Scientist: How does a small helical binder grip a surface that mixes greasy helix faces with loops full of polar groups? It has to cover the first without leaving the second short of hydrogen bonds. Our target is an alpha amylase C-terminal domain-containing protein from Corynebacterium sp., and the binder is a 63-residue minibinder.

The target sequence: RMPGDDWNKAAGLRALYGYMFSHPGKHLLFMGQEFGPTSEWSEEHSVDWGNLDGWGNEWHRGIKRLVRDINLIYRDTPALWSQDFSQDGFQWVKADDSNNNVLGYVRYGADGSALLAVCNLSGSSIPDYGLWVPRDGAWKMVLNTDDAVYEGAGNPLPQHIHVADNSATLHLPANSVQWYVLEQ

The starting design: SLEEYIKSPENKLGKNNPGIKEIFKELAEFAKEKGYEEIYDKLPPEQNFELLKVIFHDFVMSL

Computed backbone of the complex, before any changes:
Amino acid sequence: RMPGDDWNKAAGLRALYGYMFSHPGKHLLFMGQEFGPTSEWSEEHSVDWGNLDGWGNEWHRGIKRLVRDINLIYRDTPALWSQDFSQDGFQWVKADDSNNNVLGYVRYGADGSALLAVCNLSGSSIPDYGLWVPRDGAWKMVLNTDDAVYEGAGNPLPQHIHVADNSATLHLPANSVQWYVLEQ
Amino acid sequence: SLEEYIKSPENKLGKNNPGIKEIFKELAEFAKEKGYEEIYDKLPPEQNFELLKVIFHDFVMSL
């Protein structure tokens, strides 16, 4: 049982999922897409990303949906895994906005794909956040951790952002992470 | 230590956000209670981030 603080905690948990699964890592073996370690620690402590049975409240349902969607997007998005060990696969867009607790980066796939992640890990909504983006064009939203389908606040956000002259303006809800893929 | 790892640069993510700070504090306590320190001590450092994701998901499932 978790009163009003549970809302912000759930939003934070969803945002941290969005951050951790778009940030590069050396080993993504527990996502089920590559051969995994066969060590006893891996089997004993491995995460069953497909088994969310036993959760009954609404914010658990939101996290269930989010984790399932992250796994599907990850599988279908080479930018998130194909260049994990190369500086060609990662580019900071916003690394040190410590006053706003905003992080932004682009993941590049070996196939030329690109995913932009923008993380607002503050407790405050930022309605007009200006952002430098390294690739112009239309970027389609593929994940919003604050979306109503995840039991978030459901602030309306555009399905596309248009980057021109390496510039875009975004609405960043509090405790949220947004993922955008560059359309061809 | 694992506690120091969990609270290190990741804690800057929660600056002026008591909810995020509390999550990391609870995560560190959960990791200790579940015995993840022994696993952490045996793993090479390049696996630390993957272990963190495992611990985080295990923690969330326990809530």

Colleague: Every structure and outcome here is a computational estimate, and none has been measured.

Scientist: Take the substitution L43I. Binder L43 sits in a loop with no stable target contact. What happens?

Colleague: Predicted affinity is essentially unchanged. Isoleucine makes no lasting contact either, so moving the side chain's branch point probably matters little. The starting design remains the current lead.

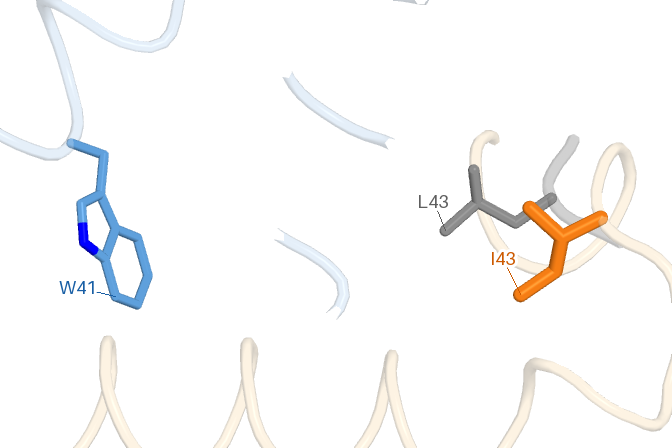
L43I near target W41, with the old side chain gray, the new one orange and target residues blue. Throughout, dashed lines are the polar contacts of just the one model drawn; the text goes by what most predictions agree on, which may be fewer bonds.

Scientist: What about P9E, in the binder's first helix? The proline has no regular partner on the target.

Colleague: Predicted affinity is higher, and this mutant becomes the current lead. Glutamate finds no firm partner either. Elsewhere, binder F49 gains target Y19, while binder V60 loses target I63. The contacts don't explain the gain, though glutamate may suit the helix better than proline, which lacks a backbone NH.

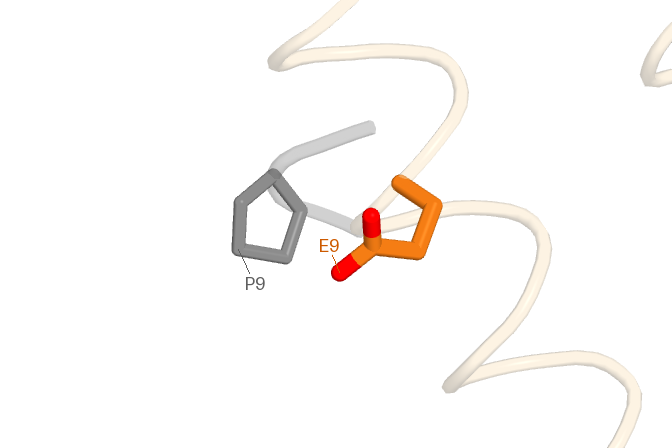
P9E, with the old binder laid onto the new pose and no target residue near enough to draw.

Scientist: And H57N, in the fourth helix? The histidine hydrogen-bonds to target Y17 and rests against target V47 and W49.

Colleague: The predicted effect is negative. Asparagine keeps the hydrogen bond but loses both packing partners. That suggests the ring's broad face matters as well as its polarity, so H57 stays.

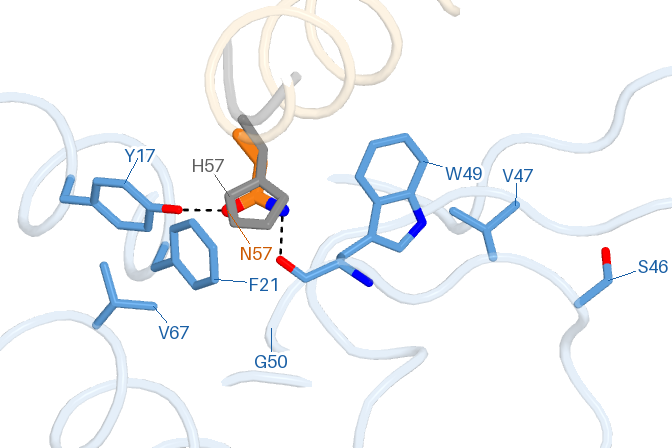
H57N among target Y17, F21, V47, W49 and V67.

Scientist: How does N11E fare? This first-helix asparagine doesn't consistently reach the target.

Colleague: It leaves predicted affinity about where it is. The glutamate also stays clear of the target, so its charge seems to have little to act on. It isn't kept.

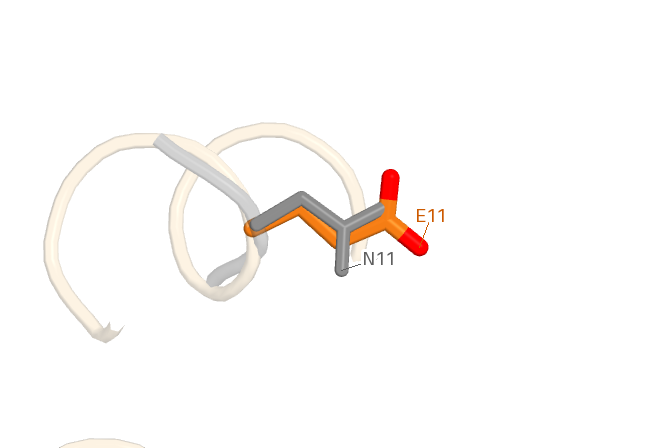
N11E, with no target residue close enough to show.

Scientist: In the same helix, binder L13 lies against target Y19 and L121, and its backbone hydrogen-bonds to target N101. What does L13M do?

Colleague: Predicted affinity is lower. Methionine still touches target Y19, but reaches toward target L16 and M20, giving up L121 and the N101 bond. Binder F49 also loses target Y19. Leucine's compact branch probably seats this segment better than a long, flexible chain, and it stays.

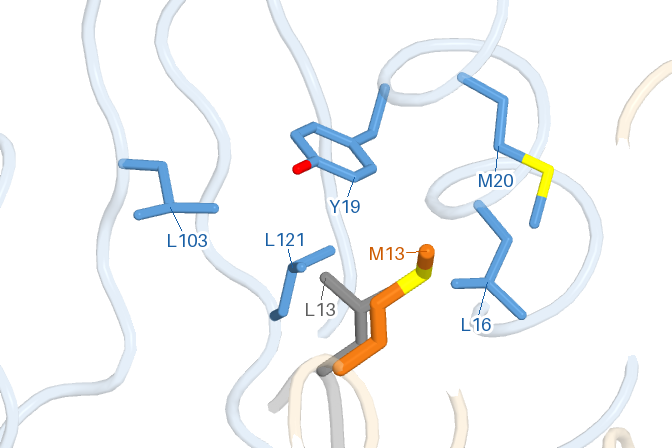
L13M beside target L16, Y19, M20, L103 and L121.

Scientist: Consider Q47M, E50Y, H57V and V60F together, all in the fourth helix. Q47 grazes target H27 and F35, and E50 touches target L28. H57 has the partners we discussed, and V60 meets target Y17 and W55.

Colleague: The predicted effect is strongly negative, and the binder shifts on the target. M47 has no stable partner, and Y50 moves to target G25 and F85. V57 touches target F21 but cannot hydrogen-bond to Y17, while F60 meets target L13, Y17, I63 and V67. The extra bulk may displace the helix, and losing the histidine fits the H57N result, but no single substitution can be blamed. None is kept.

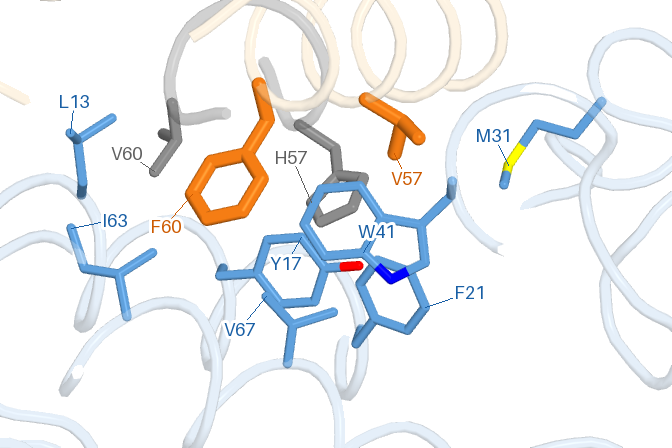
V60F and H57V among target L13, Y17, F21, I63 and V67.

Scientist: What about G19S in the second helix, with Q47E, N48H and E50S in the fourth? G19 and N48 lack steady contacts, Q47 only brushes target H27 and F35, and E50 leans on target L28.

Colleague: This mutant has higher predicted affinity and becomes the current lead, with all four substitutions. S19 touches target N8, and E47 hydrogen-bonds to target S39 and W41. S50 keeps target L28 and bonds to the backbone of target K26, while H48 has no regular partner. Binder K53 gains bonds to the backbone of target M20 and H23, and binder F24 gains target M20. Better pairing with the polar loops is a plausible reason, though the credit belongs to the group.

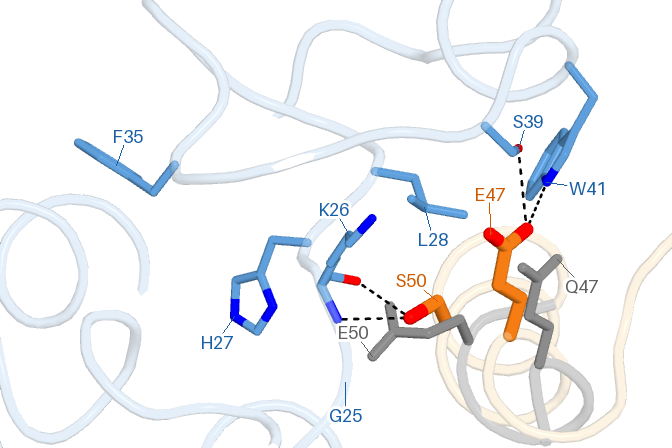
E50S and Q47E near target K26, H27, L28, S39 and W41.

Scientist: Binder K53, in the fourth helix, now bonds to the backbone of target M20, H23 and G25, and lies along M20, F21 and G25. How does K53W do?

Colleague: Predicted affinity is lower. Tryptophan touches target Y17, M20, F21, H27 and L29, but the backbone bonds disappear and binder F24 loses target M20. A large, rigid ring may fit poorly beside these polar backbone groups, however much surface it covers. Lysine stays.

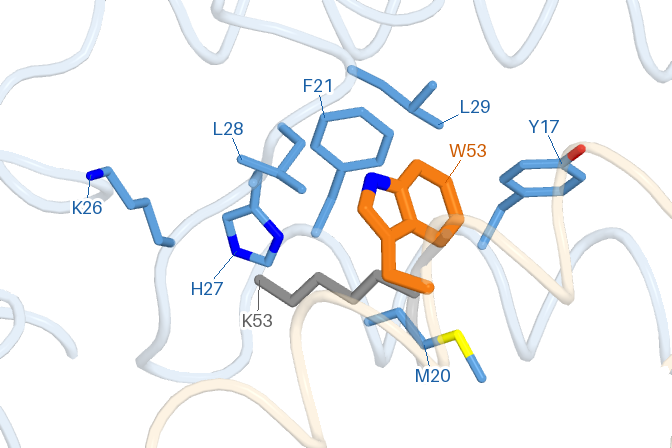
K53W among target Y17, M20, F21, H27 and L29.

Scientist: Suppose E9P, L43I, K53E and V54I come together. In the current lead, E9 skims target Y19, L43 and V54 touch target W41, and K53 has its backbone bonds.

Colleague: Predicted affinity is much lower, and the pose moves. P9 has no lasting contact, both isoleucines still meet target W41, and I54 adds target H45. E53 retains only target M20, and binder L13 loses its bond to target N101. A carboxylate facing backbone carbonyls is likely unfavorable, and restoring proline reverses an earlier gain, but their shares can't be separated. The set is dropped.

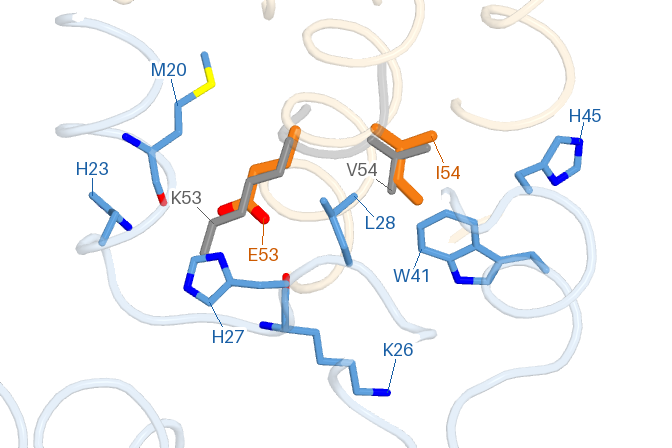
K53E and V54I near target M20, H23, W41 and H45.

Scientist: And E9T, F24E, V54Y and F56W? E9 hardly reaches target Y19, and V54 touches target W41. F24, in the second helix, covers target L16 and M20, while F56, in the fourth, covers target L13, L16, Y17 and M20.

Colleague: The predicted effect is strongly negative. No reliable pose emerges, so there are no new contacts to describe. Putting a charge on a greasy patch while enlarging two interface side chains could spoil the fit, but that is inference. The current lead stands.

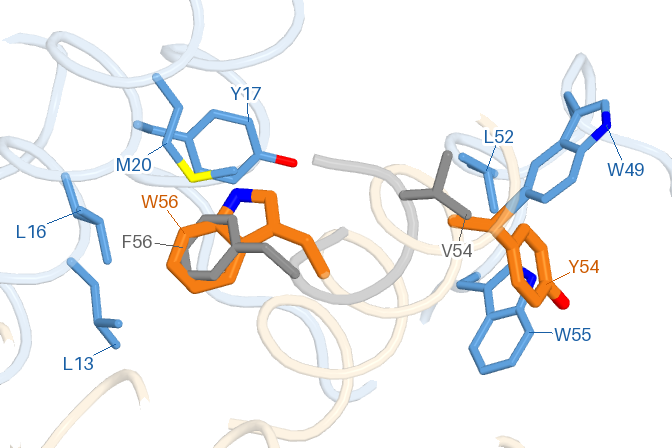
F56W and V54Y with target L13, L16, Y17, M20, W49 and W55.

Scientist: What does K53S do alone? It replaces the lysine that lies along target M20 and F21 and bonds to the nearby backbone.

Colleague: The predicted effect is neutral. Serine gives up those contacts and hydrogen-bonds to target H27. Binder F49 also gains H27, while binder F24, S50 and V60 each lose a partner. Lysine's bonds therefore look dispensable, which suggests tryptophan's trouble is more about bulk. The current lead keeps K53.

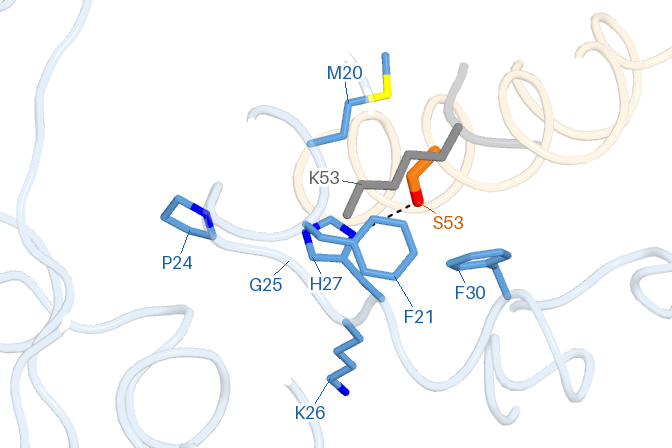
K53S near target M20, F21, G25 and H27.

Scientist: Binder I20, in the second helix, sits against target G12. What happens with I20S?

Colleague: Predicted affinity is lower. Serine holds no stable contact, and a few gains elsewhere don't make up for the change. Glycine leaves an open spot on the target helix, which isoleucine probably covers better than a small polar group. I20 stays.

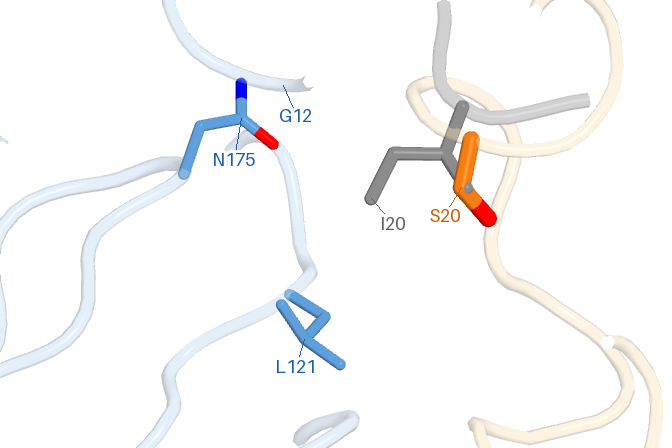
I20S near target G12, L121 and N175.

Scientist: How about N17H? This binder loop residue hydrogen-bonds to target N175 and the backbone of target L121.

Colleague: The predicted effect is negative. Histidine keeps the N175 bond and touches target S122, but loses the L121 backbone bond, and binder S50 slips off target L28. The small amide seems better shaped to bridge both partners, so it is retained.

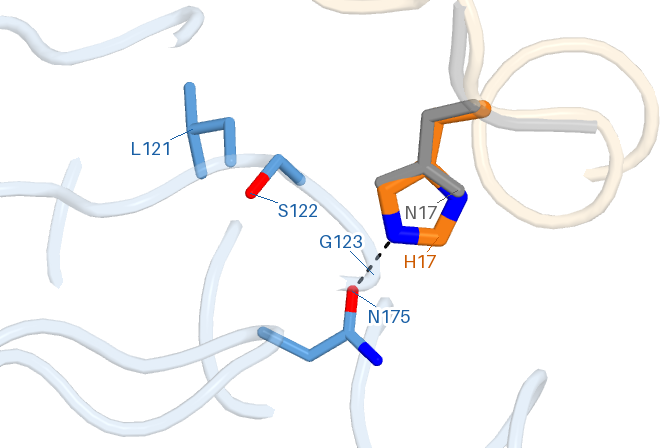
N17H beside target L121, S122, G123 and N175.

Scientist: Take E9V, S19V, F49L and V54R together. E9 just grazes target Y19, and S19 touches target N8. F49, in the fourth helix, spans target Y19, M20 and H23, and V54 meets target W41.

Colleague: This mutant has lower predicted affinity and isn't kept. V19 still touches target N8, but V9 and R54 lack steady partners, and L49 keeps only target H23. Binder I39 also loses target W41 and H45, and binder F24 loses target M20. Thinner nonpolar packing is a likely cause, though no substitution is isolated.

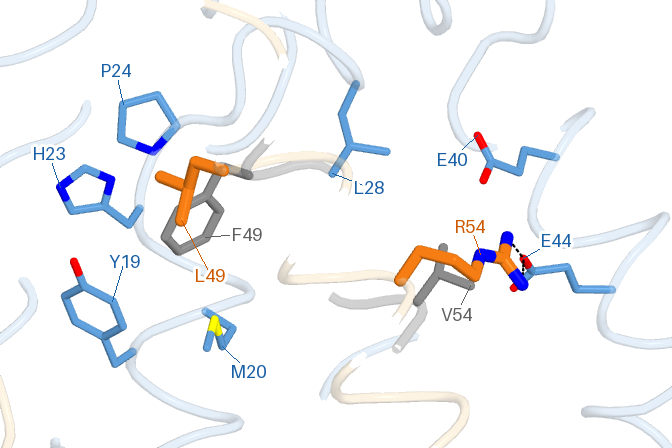
F49L and V54R near target Y19, M20, H23 and L28.

Scientist: What about K53R? It keeps the charge of the lysine that bonds to the backbone of target M20, H23 and G25.

Colleague: Predicted affinity is about the same, so the current lead holds. Arginine lies along target M20 and F21 without the backbone bonds, and binder V60 loses target W55. As with serine, a polar, non-acidic replacement seems tolerated.

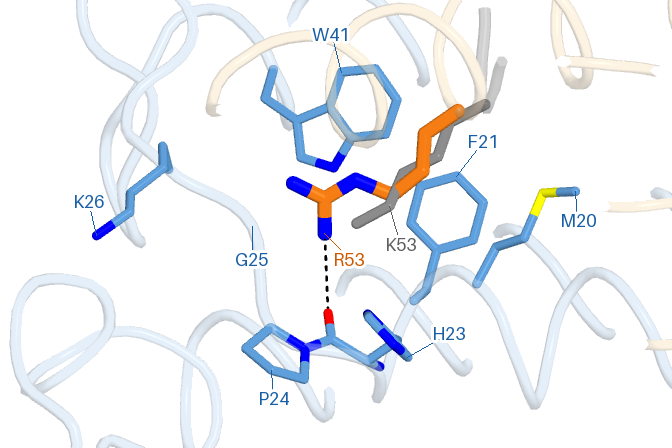
K53R among target M20, F21, H23 and G25.

Scientist: Which design is best overall?

Colleague: The one carrying P9E, G19S, Q47E, N48H and E50S. Its predicted affinity is much higher than the starting design's, and its interface is modelled with confidence.

Its sequence: SLEEYIKSEENKLGKNNPSIKEIFKELAEFAKEKGYEEIYDKLPPEEHFSLLKVIFHDFVMSL

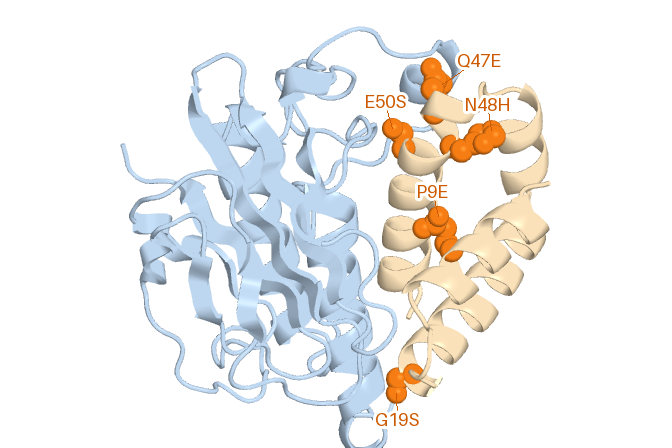
The final complex, with the target pale blue, the binder pale orange and side chains that differ from the start as orange spheres.

Scientist: So what does this target want from a binder?

Colleague: The predictions favor a nonpolar center with well-fitted polar edges. Binder I23, F24, F49 and F56 cover the target helix running through L13, L16 and M20, while binder I39, L43, L51 and V54 gather around target W41. That picture comes from contacts and grouped substitutions. Single substitutions support leucine at binder position 13, asparagine at 17, isoleucine at 20, and histidine at 57 for both packing and hydrogen bonding. They also favor glutamate over proline at 9.

Binder E47 and S50 supply hydrogen bonds to the target loops and are favored as a set with S19 and H48. Position 53 accepts lysine, arginine or serine. The predictions argue against tryptophan there and, less certainly, against an acid at 53 or 24 and several bulkier side chains at once along the fourth helix.